# Designing a minibinder against a bacterial DUF385 domain-containing protein

Target sequence: MVLDIKSPSSFITKVSTISRKSNELRTVKLRVVYKDGFFYLTRRNKDSSWYKNLLKNQYAEIEINNNLLKGEASEMLDEKEKLEISKIKFADERSYEQRFGFRLGIREKIK

Starting binder sequence: MKFSLEERRRLRERLAREPRPEVRRRLRAQFAGYSNRPAVEAALEEFFSALDGNSDDEDLEDLLDELIEKLEAAQ

In silico complex, binder last:
Amino acid sequence: MVLDIKSPSSFITKVSTISRKSNELRTVKLRVVYKDGFFYLTRRNKDSSWYKNLLKNQYAEIEINNNLLKGEASEMLDEKEKLEISKIKFADERSYEQRFGFRLGIREKIK
Amino acid sequence: MKFSLEERRRLRERLAREPRPEVRRRLRAQFAGYSNRPAVEAALEEFFSALDGNSDDEDLEDLLDELIEKLEAAQ
Repeated sequence: MVLDIKSPSSFITKVSTISRKSNELRTVKLRVVYKDGFFYLTRRNKDSSWYKNLLKNQYAEIEINNNLLKGEASEMLDEKEKLEISKIKFADERSYEQRFGFRLGIREKIK
Repeated sequence: MKFSLEERRRLRERLAREPRPEVRRRLRAQFAGYSNRPAVEAALEEFFSALDGNSDDEDLEDLLDELIEKLEAAQ
């Protein structure tokens, strides 16, 4: 699948994860980073519902240009990768922060 | 309209420190002169929808960045 998205870029869209409590999809608006075929979901700490959901179940959906895509999220472990993503996401001092996050690889378009 | 890095920082601090109804009131007042511009109104309403919901504070910070970018583009 070829996505018509500038690489690299960042933007806000809807991301859905599987609730660890109810096992139902839960949708949140997030500012994501796109780079070379992968979407990145990052934050300062791991205590949000969507972060904990992805730690338990790596399935995620993301809305791109009225397309709903599904894929698998892998937690970033490489500090250089974390820093690279922050440099894309932020134009201020936060661009130098190594934040926690997931790399979302797309498996197929749902609709 | 343009926002300096210091103005962006102050908005983030307001979001973190003030009750959400007060944040909504202050943003409405700050941009009252632009309420007749559909792009500005749409951006504000999108952010207020998240502000009035149960969105996590850190996620809201990212949405505030988007609000600022949309407000800058609306001019």

Every structure and every effect on binding described here is a computational prediction, not a measurement.

## Step 1: p.Glu61Leu

The mutation p.Glu61Leu, in binder helix 4, is predicted to be harmful. Glu61 forms salt bridges with target Arg44 and Arg94, whereas leucine has no charge to offer and finds no lasting partner. Nearby, binder Glu58 loses contacts with target Arg43, Arg44 and Asn45, and new contacts around target Lys29 apparently fail to compensate. The starting sequence remains the template, the best design so far, on which the next step builds.

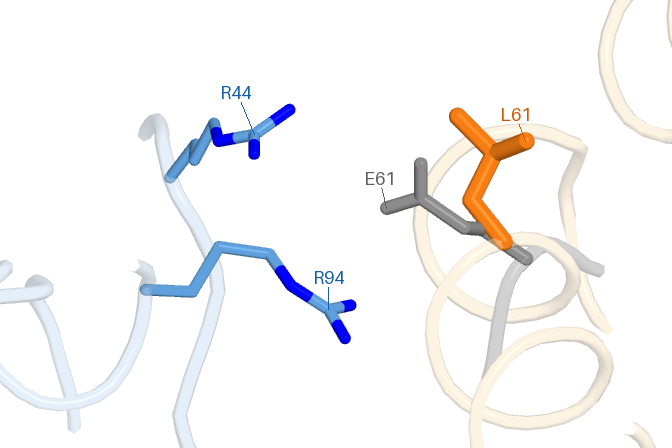
Close-up of p.Glu61Leu, with the old side chain in gray, the new one in orange, and target Arg44 and Arg94 in blue. Each close-up shows one of several predicted models, with close polar atoms joined by dashes; a bond that most other predictions lack is treated as absent in the text.

## Step 2: p.Glu66Ile

With p.Glu66Ile, also in helix 4, predicted affinity falls steeply. Glu66 rests against target Ile12, so a hydrophobic replacement might seem suitable, yet the variant cannot be placed reliably on the target. The lost charge or isoleucine's branching near the backbone may be responsible.

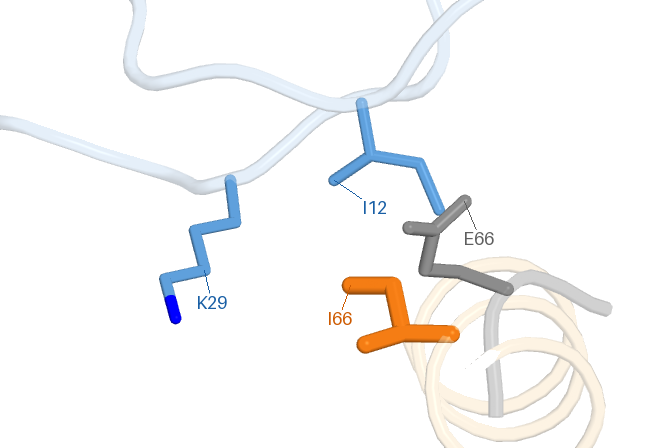
The mutation p.Glu66Ile beside target Ile12 and Lys29.

## Step 3: p.Arg12Leu, p.Asp59Gly and p.Asp65Pro

A binder combining p.Arg12Leu, p.Asp59Gly and p.Asp65Pro is predicted to bind far more weakly. In the template, Arg12 of helix 1 pairs with target Asp92 and Glu93. On helix 4, Asp59 touches target Leu30, pairs with Arg43 and hydrogen-bonds to Trp50, while binder Asp65 bridges target Arg31 and Arg94.

The variant has no convincing bound arrangement. All three charges disappear, and glycine and proline tend to destabilize helices, so no single mutation can be blamed.

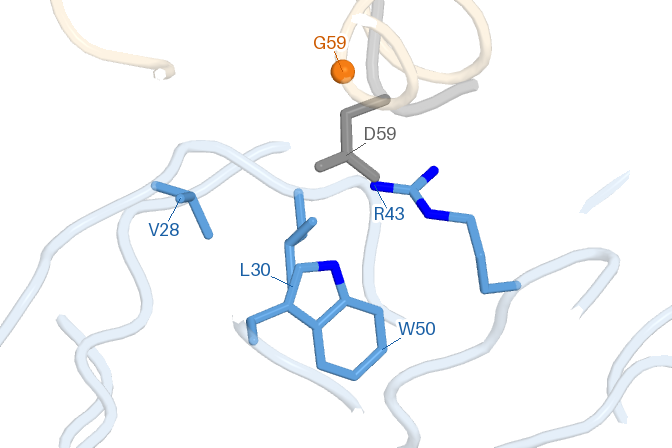
The mutation p.Asp59Gly among target Val28, Leu30, Arg43 and Trp50.

## Step 4: p.Glu61Asp

Predicted affinity falls with p.Glu61Asp. Aspartate keeps the salt bridge to target Arg94 but loses the one to Arg44, probably because it is one methylene group shorter. Binder Arg12 also stops packing against target Arg94. Together with step 1, this suggests that position 61 needs both charge and reach, and the template keeps glutamate.

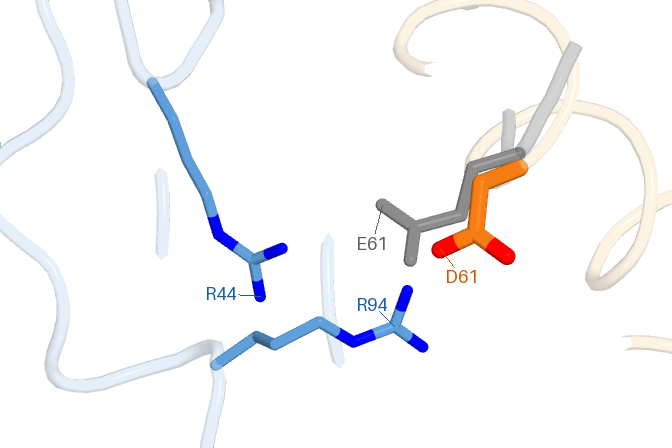
The mutation p.Glu61Asp with target Arg44 and Arg94.

## Step 5: p.Glu66Asp

The mutation p.Glu66Asp is predicted to be harmless, leaving binding about the same. Aspartate still lies against target Ile12. Binder Asp62 gains a hydrogen bond to the backbone of target Arg31, while binder Glu58 loses one to target Asn45. Given step 2, acidic character seems to matter more here than length. The mutation brings no clear gain and is not kept.

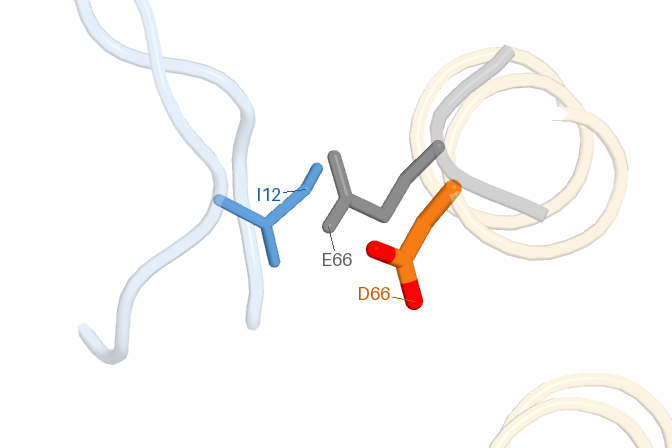
The mutation p.Glu66Asp next to target Ile12.

## Step 6: p.Asp56Glu, p.Glu58Gln and p.Glu61Asp

Together, p.Asp56Glu, p.Glu58Gln and p.Glu61Asp are predicted to be very harmful, and no dependable complex emerges. In the template, loop residue Asp56 and helix 4 residue Glu58 both pair with target Arg43. The mutations lengthen the first, neutralize the second and shorten Glu61. That shortening alone costs less in step 4, so one or both of the other changes probably add to the damage.

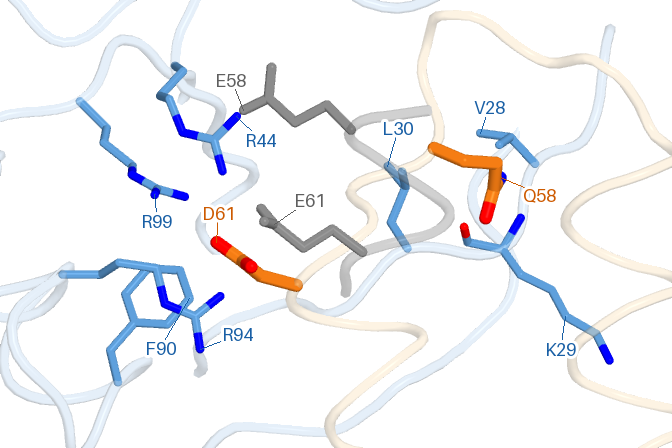
The mutations p.Glu58Gln and p.Glu61Asp, laid onto the template's pose, near target residues including Arg44, Arg94 and Arg99.

## Step 7: p.Gln30Arg, p.Glu46Gln and p.Asn54Gly

With p.Gln30Arg, p.Glu46Gln and p.Asn54Gly, predicted affinity rises. Binder positions 30, in helix 2, and 54, in a loop, make no persistent target contact before or after. In helix 3, Gln46 packs against target Lys29, where glutamate forms a salt bridge.

Elsewhere, binder Leu5 meets target Asp92, and binder Asp62 hydrogen-bonds to the backbone of target Arg31. Binder Glu58 and Asp65 lose their links to target Asn45 and Arg31, respectively. The benefit cannot be assigned to any one mutation, and all three enter the template.

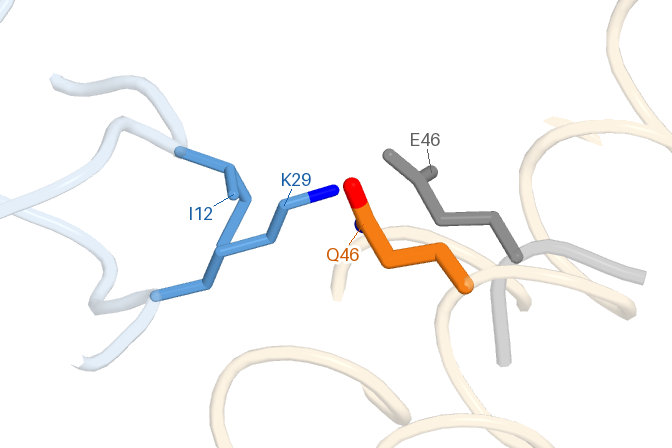
The mutation p.Glu46Gln with target Ile12 and Lys29.

## Step 8: p.Glu58Met

The p.Glu58Met variant is predicted to bind much more weakly. Glu58 nestles against target Arg43 and Arg44, forms salt bridges with Arg43 and Arg99, and hydrogen-bonds to the Arg44 backbone. Methionine, lacking a carboxylate, only grazes target Val28. The binder shifts, and its Asp56 also loses target Arg43, which suggests that Glu58 anchors this end of helix 4.

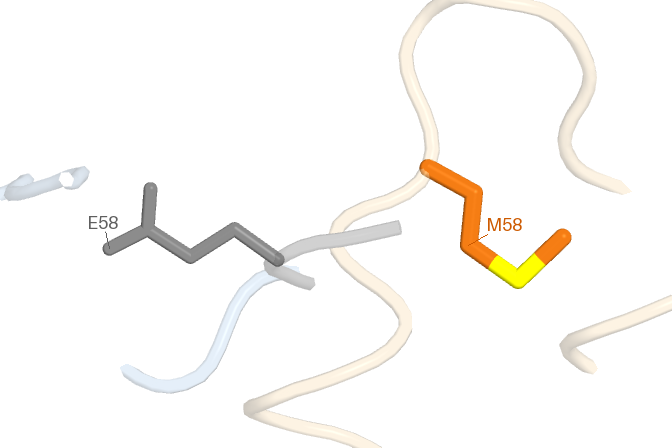
The mutation p.Glu58Met, with the old binder laid onto the new pose and no target residue close enough to draw.

## Step 9: p.Glu41Gln

In helix 3, p.Glu41Gln is predicted to be helpful. Neither side chain holds a contact with the target, so the interface offers no direct explanation. Removing a negative charge may affect the binder's own structure or its overall electrostatics. Gln41 joins the template.

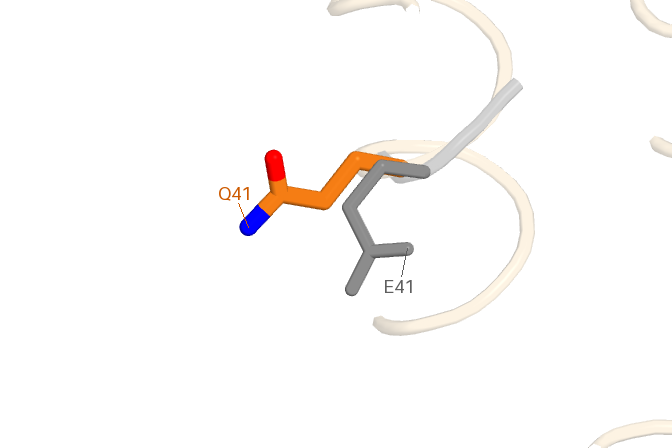
The mutation p.Glu41Gln, with no target residue near enough to show.

## Step 10: p.Asp65Thr

Predicted affinity falls sharply with p.Asp65Thr. Threonine touches target Arg31 but replaces the salt bridge to target Arg94 with a hydrogen bond. Despite some new contacts elsewhere, binder Gln46 lets go of target Lys29, and binder Glu58 of target Arg99. A neutral hydroxyl appears to be a poor substitute for a carboxylate among these arginines.

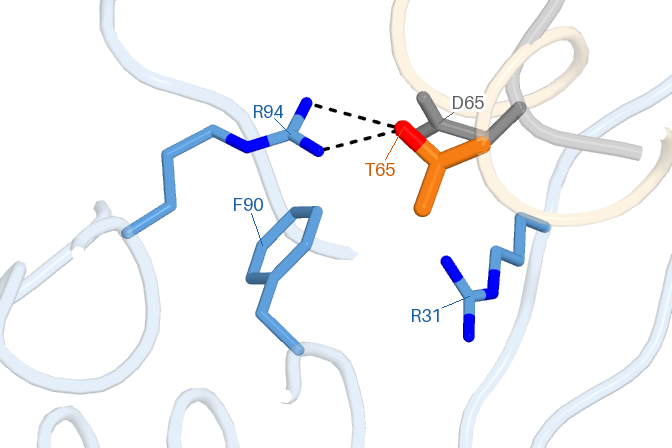
The mutation p.Asp65Thr near target Arg31, Phe90 and Arg94.

## Step 11: p.Asp65Pro

On its own, p.Asp65Pro is predicted to be severely harmful, leaving the binder's placement uncertain. Proline cannot reproduce the salt bridge to target Arg94 and, lacking a backbone amide hydrogen, probably distorts helix 4. It could be enough to explain step 3, although the template differs. Asp65 stays.

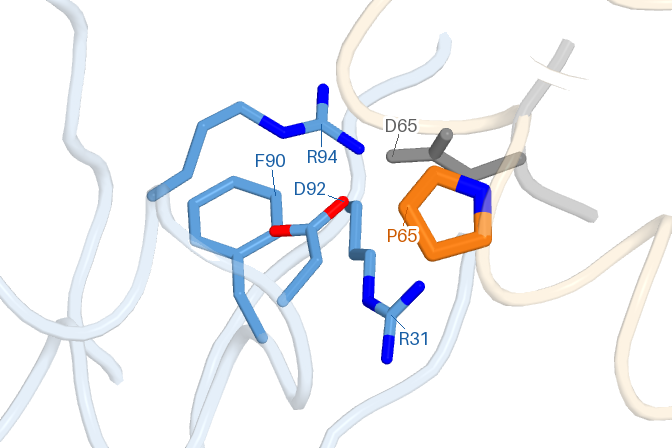
The mutation p.Asp65Pro with target Arg31, Phe90, Asp92 and Arg94.

## Step 12: p.Leu44Ile, p.Gln46Ala and p.Asp59Tyr

Combining p.Leu44Ile, p.Gln46Ala and p.Asp59Tyr brings a large fall in predicted affinity. Binder position 44, in helix 3, has no stable target partner either way, and Ala46 gives up the hydrogen bond and packing with target Lys29. Tyr59 leans on target Ile12 and Lys29 instead of Leu30, Arg43 and Trp50.

Farther along, binder Asp62 loses its salt bridge to target Lys89, and binder Glu66 and Glu69 lose theirs to target Arg31. The bulky ring may disturb helix 4, but its effect is not isolated.

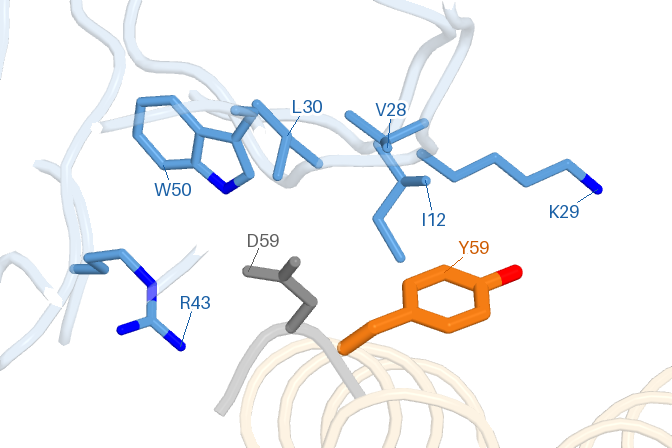
The mutation p.Asp59Tyr among target Ile12, Val28, Lys29, Leu30, Arg43 and Trp50.

## Step 13: p.Leu63Phe

With p.Leu63Phe in helix 4, the binder is predicted to bind far more weakly. Leucine makes a hydrophobic contact with target Ile12, and phenylalanine reaches both Ile12 and Lys29. Although binder Asp65 regains target Arg31, binder Gln46 switches from target Lys29 to Ile12, and binder Asp59 loses target Leu30. The larger side chain seems to crowd its neighbors, and leucine is retained.

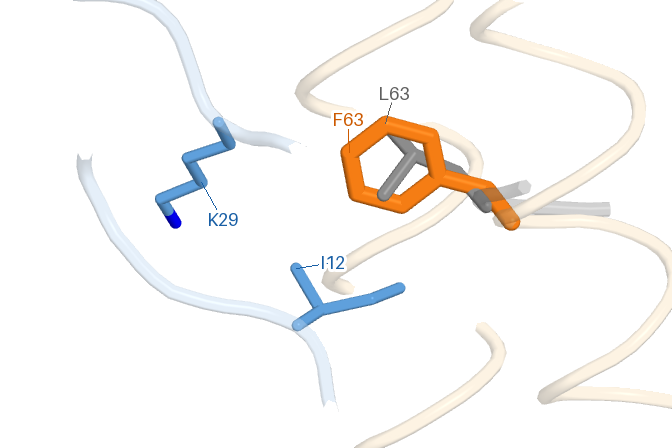
The mutation p.Leu63Phe beside target Ile12 and Lys29.

## Step 14: p.Arg26Glu, p.Gln46Ser and p.Leu63Phe

The set p.Arg26Glu, p.Gln46Ser and p.Leu63Phe is predicted to be very harmful and yields no trustworthy binding geometry. Arg26, in helix 2, has no regular target contact in the template, while serine may be too short to replace Gln46 against target Lys29. Phe63 is already costly alone, and its companions do not rescue it.

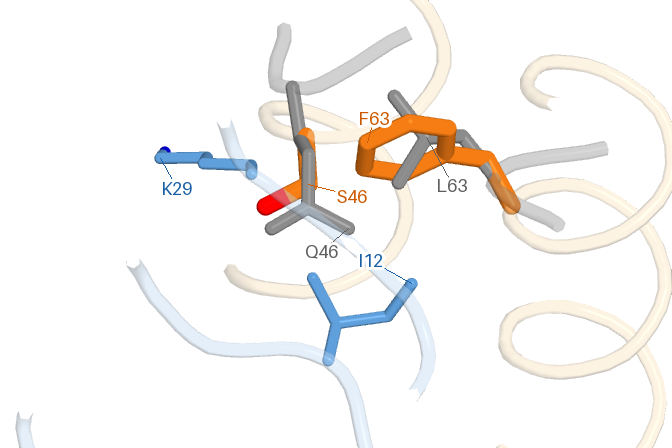
The mutations p.Leu63Phe and p.Gln46Ser with target Ile12 and Lys29.

## Step 15: p.Arg12Tyr, p.Asp59Arg and p.Asp62Tyr

When p.Arg12Tyr, p.Asp59Arg and p.Asp62Tyr are combined, predicted affinity falls greatly, and the bound orientation is unresolved. The template's Asp62, in helix 4, pairs with target Lys89, lies against Arg31 and hydrogen-bonds to its backbone. Tyrosines cannot supply the salt bridges of binder positions 12 and 62, and Arg59 would bring like charge toward target Arg43. Any of these changes could contribute.

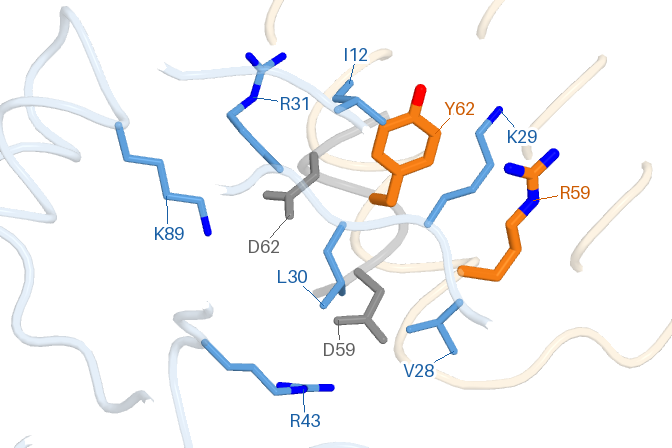
The mutations p.Asp62Tyr and p.Asp59Arg among target residues including Leu30, Arg31, Arg43 and Lys89.

## Step 16: p.Asp57Ala

The p.Asp57Ala variant is predicted to bind more tightly. Position 57, at the start of helix 4, makes no consistent target contact with either side chain, so contacts do not explain the gain. Alanine may stabilize the helix or ease repulsion among the neighboring acids. It is carried into the template.

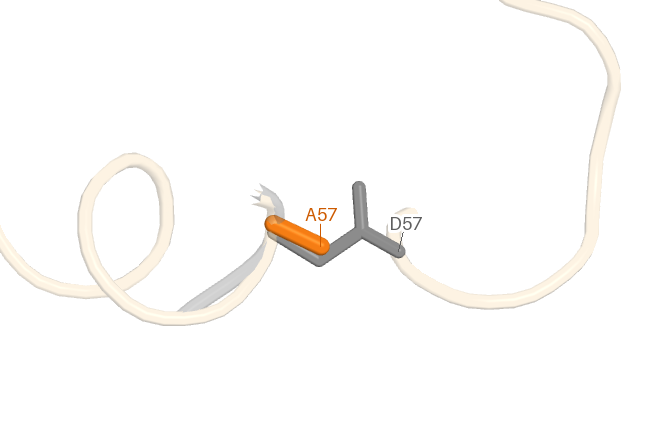
The mutation p.Asp57Ala, with no target residue within drawing range.

## The resulting design and what the target favors

The best design overall is that of step 16: MKFSLEERRRLRERLAREPRPEVRRRLRARFAGYSNRPAVQAALEQFFSALDGGSDAEDLEDLLDELIEKLEAAQ

It carries p.Gln30Arg, p.Glu41Gln, p.Glu46Gln, p.Asn54Gly and p.Asp57Ala. Its interface is modelled with confidence, and it is predicted to bind far more tightly than the starting binder.

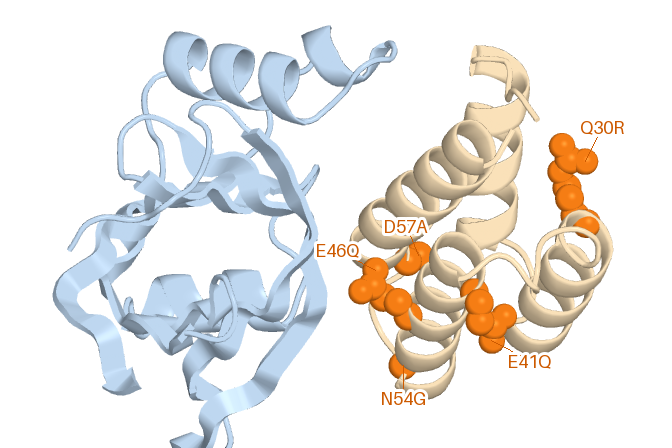
The final complex, with the target in pale blue, the binder in pale orange and side chains that differ from the start as orange spheres.

The predictions favor an acidic face on helix 4 against the target's basic residues. Glutamate suits binder position 58, beside target Arg43, Arg44 and Arg99, and position 61, where it spans target Arg44 and Arg94. Aspartate suits position 65, and either acid serves at 66. Binder Asp56, Asp59, Asp62 and Glu69 complete this network, although none is tested alone. Around it, binder Leu63 covers target Ile12, binder Gln46 meets target Lys29, and binder Arg12 pairs with target Asp92 and Glu93.

The predictions disfavor neutralizing the contacting acids of helix 4, shortening Glu61, placing an aromatic ring at position 63 or putting proline into that helix. They favor preserving this face and making changes around it, such as removing the acids at positions 41 and 57, which have no target partner.